The starting design is an 82-residue minibinder that lays two helices and three strands against its target, a DUF7668 domain-containing protein from Spirosomataceae.

Target sequence: MEKNKIEITVKYLLKLIINHQFDLIFENNLYKKISKEDFEEEVLTHPGKLTMPPIYQLNNLDFYETNFDNQVWVDVPLWFDHKESDLTLSCLIYNVNEEEYKYSIEDIHVL

Starting binder sequence: MSEKELYRERKRKIYKALRPYKKLLKKYKILIRITRDLKVIFPYRLKNGKFVEVTIEYQKNIEENIEEKIKRIIRDIEESKQ

The binder's first helix offers positive side chains to target Asp38, Glu41, Glu42 and Asp107, and joins the second helix in holding the target's last residue, Leu111. The strands cover target Tyr64, Thr66, Asn67 and Trp73. All structures and outcomes here are computed, not measured.

Every substitution is made in the binder and judged against the baseline, the best design so far. It is carried forward only where stated.

## Variant 1

Valine goes in place of Arg19 and isoleucine in place of Lys22. The old residues hydrogen-bond to the backbone of target Val110 and Leu111, respectively, and both rest against Leu111. Would predicted binding be better or worse?

Result: Worse. Val19 still touches Leu111, but Ile22 has no lasting contact and the binder shifts. Neither side chain can donate a hydrogen bond, which probably loosens the hold on the target's tail.

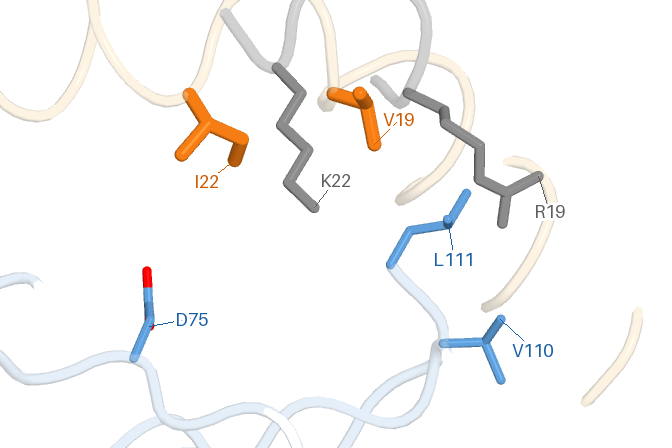
Valine replaces Arg19 and isoleucine replaces Lys22 near target Asp75, Val110 and Leu111, with old side chains gray, new ones orange and target residues blue. Only one of the repeated predictions is pictured each time, with dashes for its possible hydrogen bonds; a bond that most other predictions lack is treated as absent in the text.

## Variant 2

Arg8 forms salt bridges with target Asp38 and Glu41. With leucine in place of Arg8, how does predicted affinity compare with the baseline?

Result: It falls far short, and no reliable pose emerges. Leucine cannot pair with acidic side chains, the likely cause.

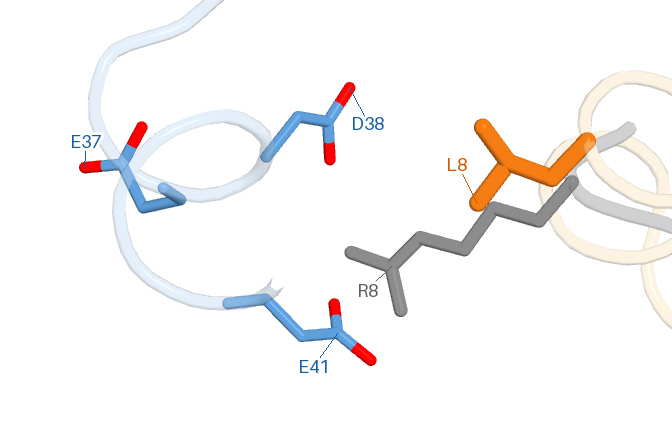
Leucine replaces Arg8 beside target Glu37, Asp38 and Glu41.

## Variant 3

Phe51, on the third strand, lies against target Thr66 and Asn67. Weaker or stronger: the binder with proline in place of Phe51?

Result: Much weaker in the prediction, with the binder's placement uncertain. Proline removes both the aromatic surface and a backbone NH, so the strand itself may suffer.

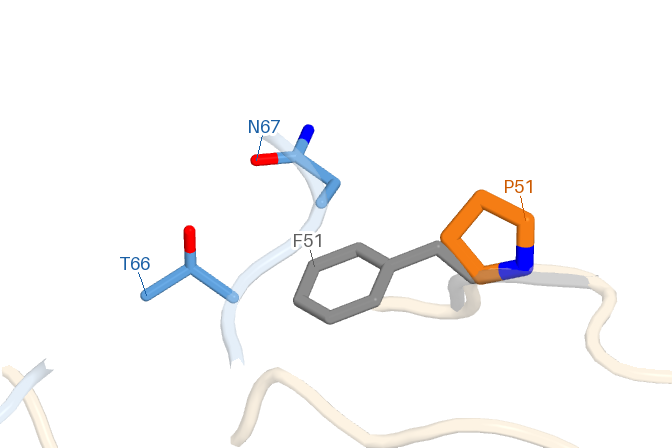
Proline replaces Phe51 near target Thr66 and Asn67, with the variant overlaid on the earlier pose.

## Variant 4

Leu18, in the first helix, only grazes target Leu111. How does tryptophan in place of Leu18 affect modelled binding?

Result: It underperforms the baseline. Trp18 finds no stable partner, and the packing of Arg8 on target Glu41 and Lys29 on target Tyr64 is lost. The bulky ring may disturb how the binder sits.

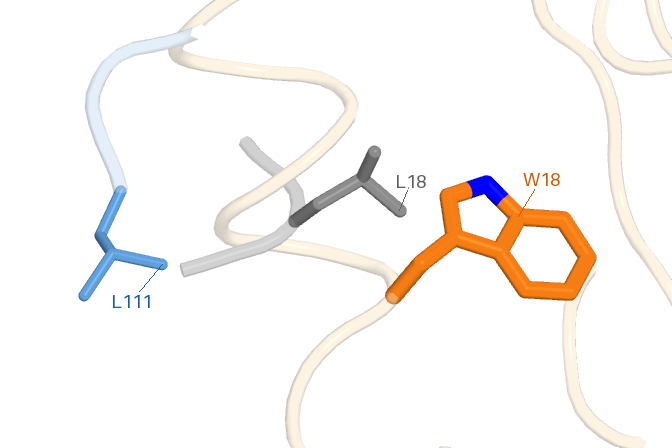
Tryptophan replaces Leu18 near target Leu111.

## Variant 5

Lys22 holds target Leu111, and Phe51 covers target Thr66 and Asn67. With arginine in place of Lys22 and leucine in place of Phe51, does the binder become less sticky?

Result: Yes, it is predicted to be far less sticky, and has no dependable pose. Keeping a positive charge at 22 is not enough here, though either substitution could be responsible.

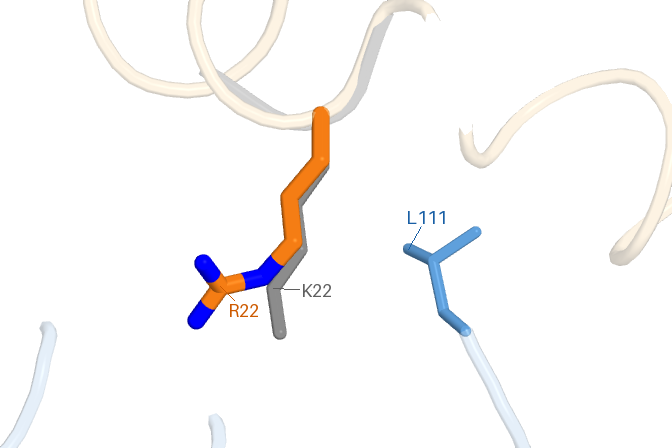
Arginine replaces Lys22 near target Leu111, with the variant overlaid on the earlier pose.

## Variant 6

The same contacts are at stake with methionine in place of Lys22 and leucine in place of Phe51. Would the binder be expected to bind better or worse?

Result: Worse. Neither new residue stays in contact, and the binder moves, losing the salt bridge from Lys26 to target Asp62. Leucine may be too small to stand in for the ring, but it is not tested alone.

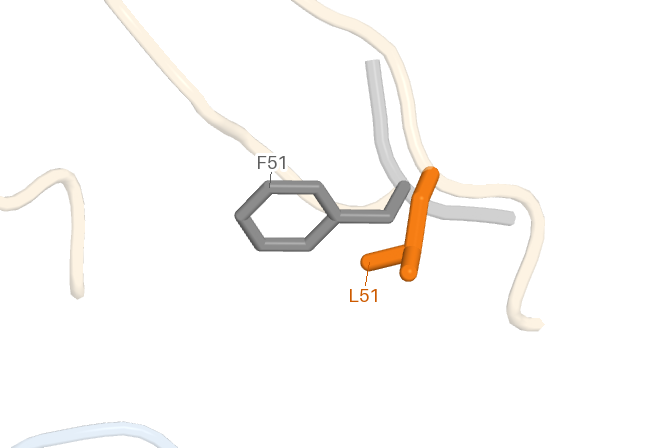
Leucine replaces Phe51, with the old binder overlaid on the new pose and no target residue near enough to draw.

## Variant 7

Arg8 pairs with target Asp38 and Glu41, while Phe51 meets target Thr66 and Asn67. How does predicted affinity compare with methionine in place of Arg8 and asparagine in place of Phe51?

Result: It falls well below the baseline, without a trustworthy pose. A charge and a ring disappear together, so their effects cannot be separated.

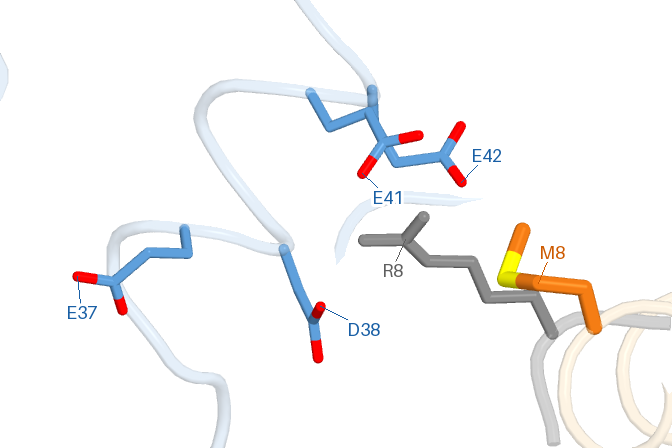
Methionine replaces Arg8 near target Glu37, Asp38, Glu41 and Glu42, with the variant overlaid on the earlier pose.

## Variant 8

Weaker or stronger: the binder with glutamate in place of Arg8, the partner of target Asp38 and Glu41?

Result: Predicted to be much weaker, with no convincing pose. The acidic patch probably repels the new negative charge.

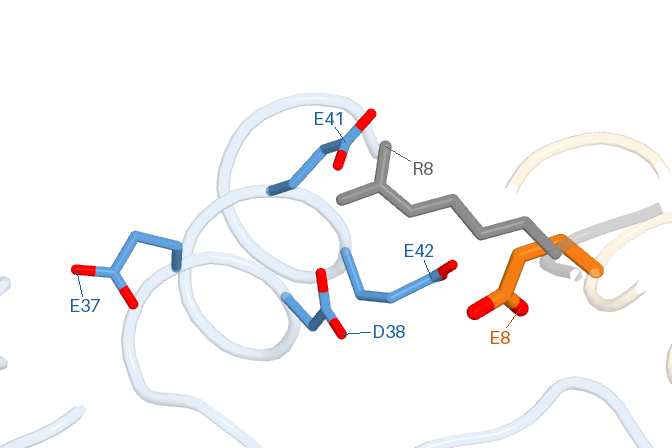
Glutamate replaces Arg8 beside target Glu37, Asp38, Glu41 and Glu42.

## Variant 9

Leu31, on the first strand, packs against target Tyr64 and Trp73. What does isoleucine in place of Leu31 do to computed binding?

Result: It outperforms the starting design and becomes the baseline. Ile31 touches the same two rings, while a few contacts elsewhere lapse, including the salt bridge from Arg12 to target Glu42. The contacts do not explain the gain; isoleucine may fit the rings better, and its branching suits a strand.

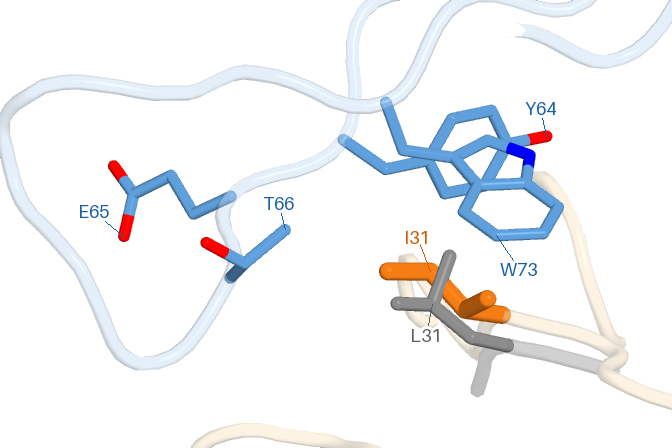
Isoleucine replaces Leu31 near target Tyr64, Glu65, Thr66 and Trp73.

## Variant 10

Arg36, in a loop, just brushes target Lys33. Does aspartate in place of Arg36 make the binder less sticky?

Result: No, it is predicted to be about equally sticky. Asp36 forms no lasting contact, and Tyr15 slips off target Leu111. Position 36 seems too peripheral for its charge to matter.

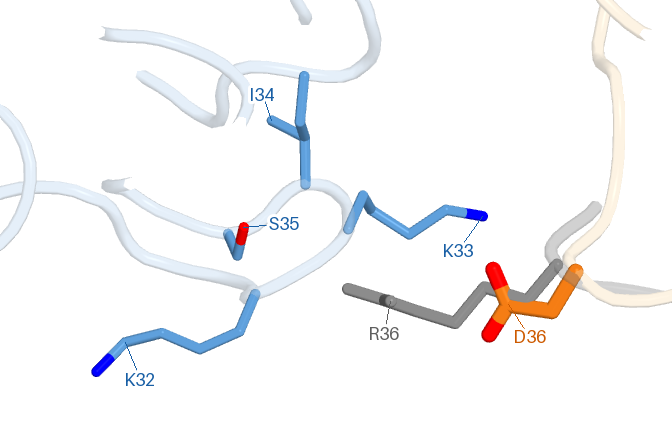
Aspartate replaces Arg36 near target Lys32, Lys33, Ile34 and Ser35.

## Variant 11

Ile31 sits on target Tyr64 and Trp73, and Phe51 on target Thr66 and Asn67. Would predicted binding be better or worse with serine in place of Ile31 and threonine in place of Phe51?

Result: Far worse. Ser31 scarcely reaches the rings, and Arg45 loses its hydrogen bond to the backbone of target Thr66. Thr51 hydrogen-bonds to Asn67, but this apparently cannot repay the loss of two nonpolar surfaces.

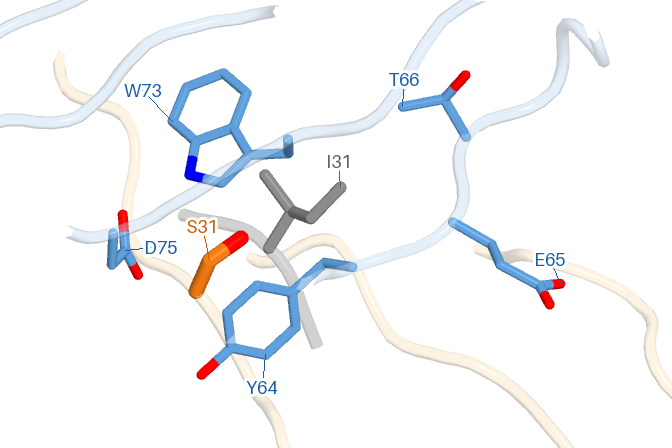
Serine replaces Ile31 near target Tyr64, Glu65, Thr66, Trp73 and Asp75.

## Variant 12

Lys26 forms a salt bridge with target Asp62, and Arg33 leans on target Trp73. With arginine in place of Lys26 and methionine in place of Arg33, how does modelled affinity compare?

Result: It closely matches the baseline. Arg26 keeps the salt bridge and Met33 keeps the packing, so each seems to supply what its site needs.

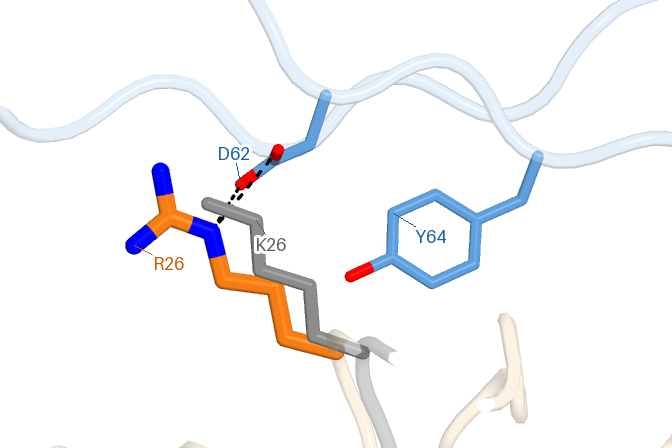
Arginine replaces Lys26 near target Asp62 and Tyr64.

## Variant 13

Arg8 bridges target Asp38 and Glu41, and Arg33 touches target Trp73. Weaker or stronger: the binder with leucine in place of Arg8 and methionine in place of Arg33?

Result: Weaker, as modelled. Met33 stays on Trp73, but Leu8 loses both salt bridges. Position 8 is the likelier cause, given variants 2 and 12.

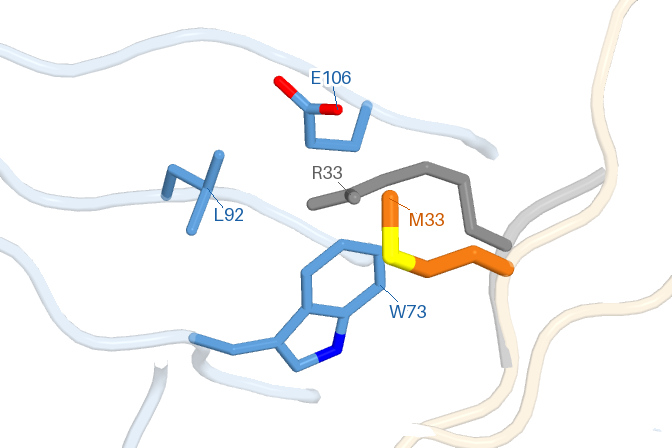
Methionine replaces Arg33 near target Trp73, Leu92 and Glu106.

## Variant 14

Ile31 rests on target Tyr64 and Trp73. How does valine in place of Ile31 affect predicted binding?

Result: It underperforms by a wide margin. Val31 still meets both rings, and Arg19 even gains a hydrogen bond to the backbone of target Val110, so the contacts leave the drop unexplained. One carbon fewer may underfill the site; branching alone evidently does not suffice.

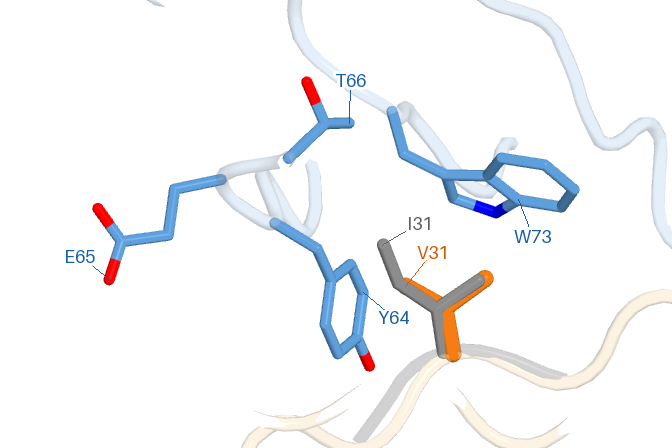
Valine replaces Ile31 near target Tyr64, Glu65, Thr66 and Trp73.

## Variant 15

Arg8 pairs with target Asp38 and Glu41, while Pro43, on the second strand, has no regular partner. With lysine in place of Arg8 and phenylalanine in place of Pro43, does the binder become less sticky?

Result: No, it is predicted to be stickier, and this becomes the baseline. Lys8 keeps both salt bridges, and Phe43 packs on target Thr66 and Asn67. Phe51 extends to target Glu65 and Arg19 bonds to the backbone of target Val110, though Arg45 loses its bond to Thr66. The added ring plausibly helps, but neither substitution is tested alone.

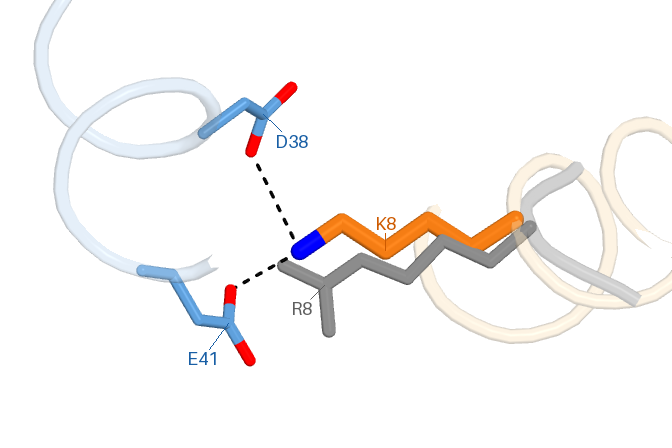
Lysine replaces Arg8 beside target Asp38 and Glu41.

## Variant 16

Would predicted binding be better or worse with glutamate in place of Arg36, which lightly touches target Lys33?

Result: Neither; it should be similar. Glu36 finds no steady partner, again suggesting a peripheral site. Tyr15 leaves target Leu111 and Arg19 loses its backbone hydrogen bond, at no evident cost.

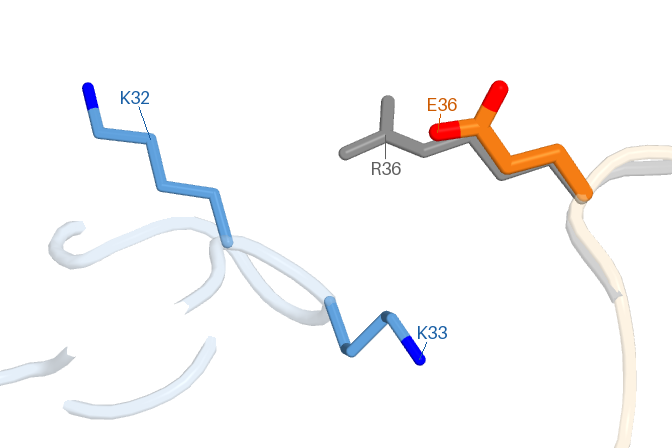
Glutamate replaces Arg36 near target Lys32 and Lys33.

## Variant 17

In this baseline, Arg33 packs on target Trp73 and pairs with target Glu106, but lies near the like charge of target Lys33. Phe51 covers target Glu65, Thr66 and Asn67. How does expected affinity compare with threonine in place of Arg33 and tyrosine in place of Phe51?

Result: It is about level. Thr33 keeps Trp73 and sheds both the attraction and the repulsion, which may cancel. Tyr51 keeps a ring on Thr66 and Asn67; Phe43 loses those contacts, while Arg45 regains its bond to Thr66.

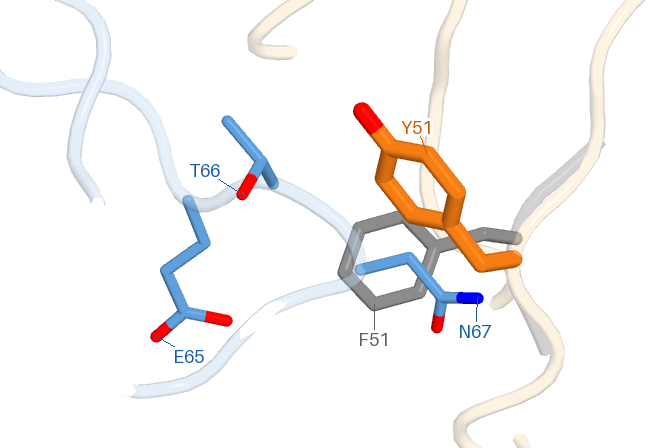
Tyrosine replaces Phe51 near target Glu65, Thr66 and Asn67.

## Variant 18

Tyr15 hydrogen-bonds to target Asp107 and packs on target His109 and Leu111, while Ile31 meets target Tyr64 and Trp73. Weaker or stronger: the binder with histidine in place of Tyr15 and methionine in place of Ile31?

Result: Weaker in the prediction. Met31 keeps both rings, but His15 touches His109 and target Val110 without bonding to Asp107. The binder shifts, trading its salt bridges to Asp38 and Asp107 for others. Histidine's shorter reach may contribute, as may methionine's different shape.

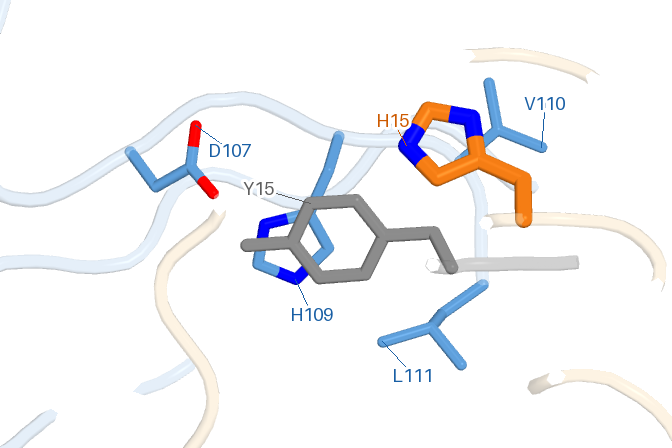
Histidine replaces Tyr15 near target Asp107, His109, Val110 and Leu111.

## What the target favors

The best design is variant 15, with lysine in place of Arg8, isoleucine in place of Leu31 and phenylalanine in place of Pro43. Its interface is confidently modelled, and it is predicted to bind far better than the start.

Final binder sequence: MSEKELYKERKRKIYKALRPYKKLLKKYKIIIRITRDLKVIFFYRLKNGKFVEVTIEYQKNIEENIEEKIKRIIRDIEESKQ

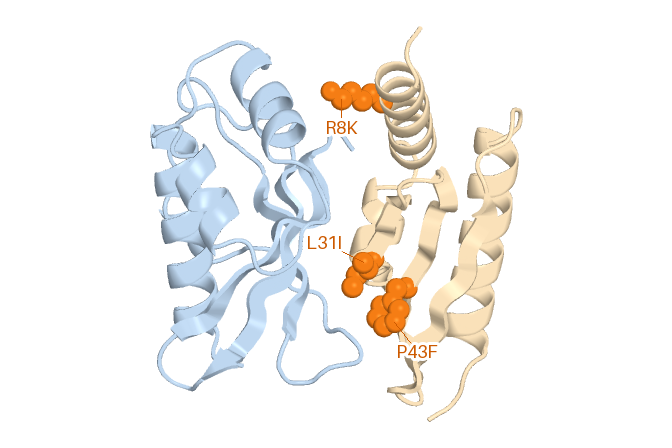
The final complex shows the target in pale blue and the binder in pale orange, with side chains that differ from the start as orange spheres.

The predictions favor a positive side chain at binder position 8, facing target Asp38 and Glu41, with Lys4, Lys11 and Lys26 supplying further salt bridges. At 31 they favor isoleucine against target Tyr64 and Trp73, ahead of leucine and well ahead of valine. They also favor a ring at 51, and probably at 43, over target Thr66 and Asn67. Tyr15, Arg19 and Lys22 seem worth keeping for their hydrogen bonds to the target's final stretch, although they were changed only in pairs of substitutions.

Positions 33 and 36 appear tolerant. The choices to avoid, on these predictions, are neutral or acidic residues at 8, tryptophan at 18, small side chains at 31, and proline or other nonaromatic residues at 51.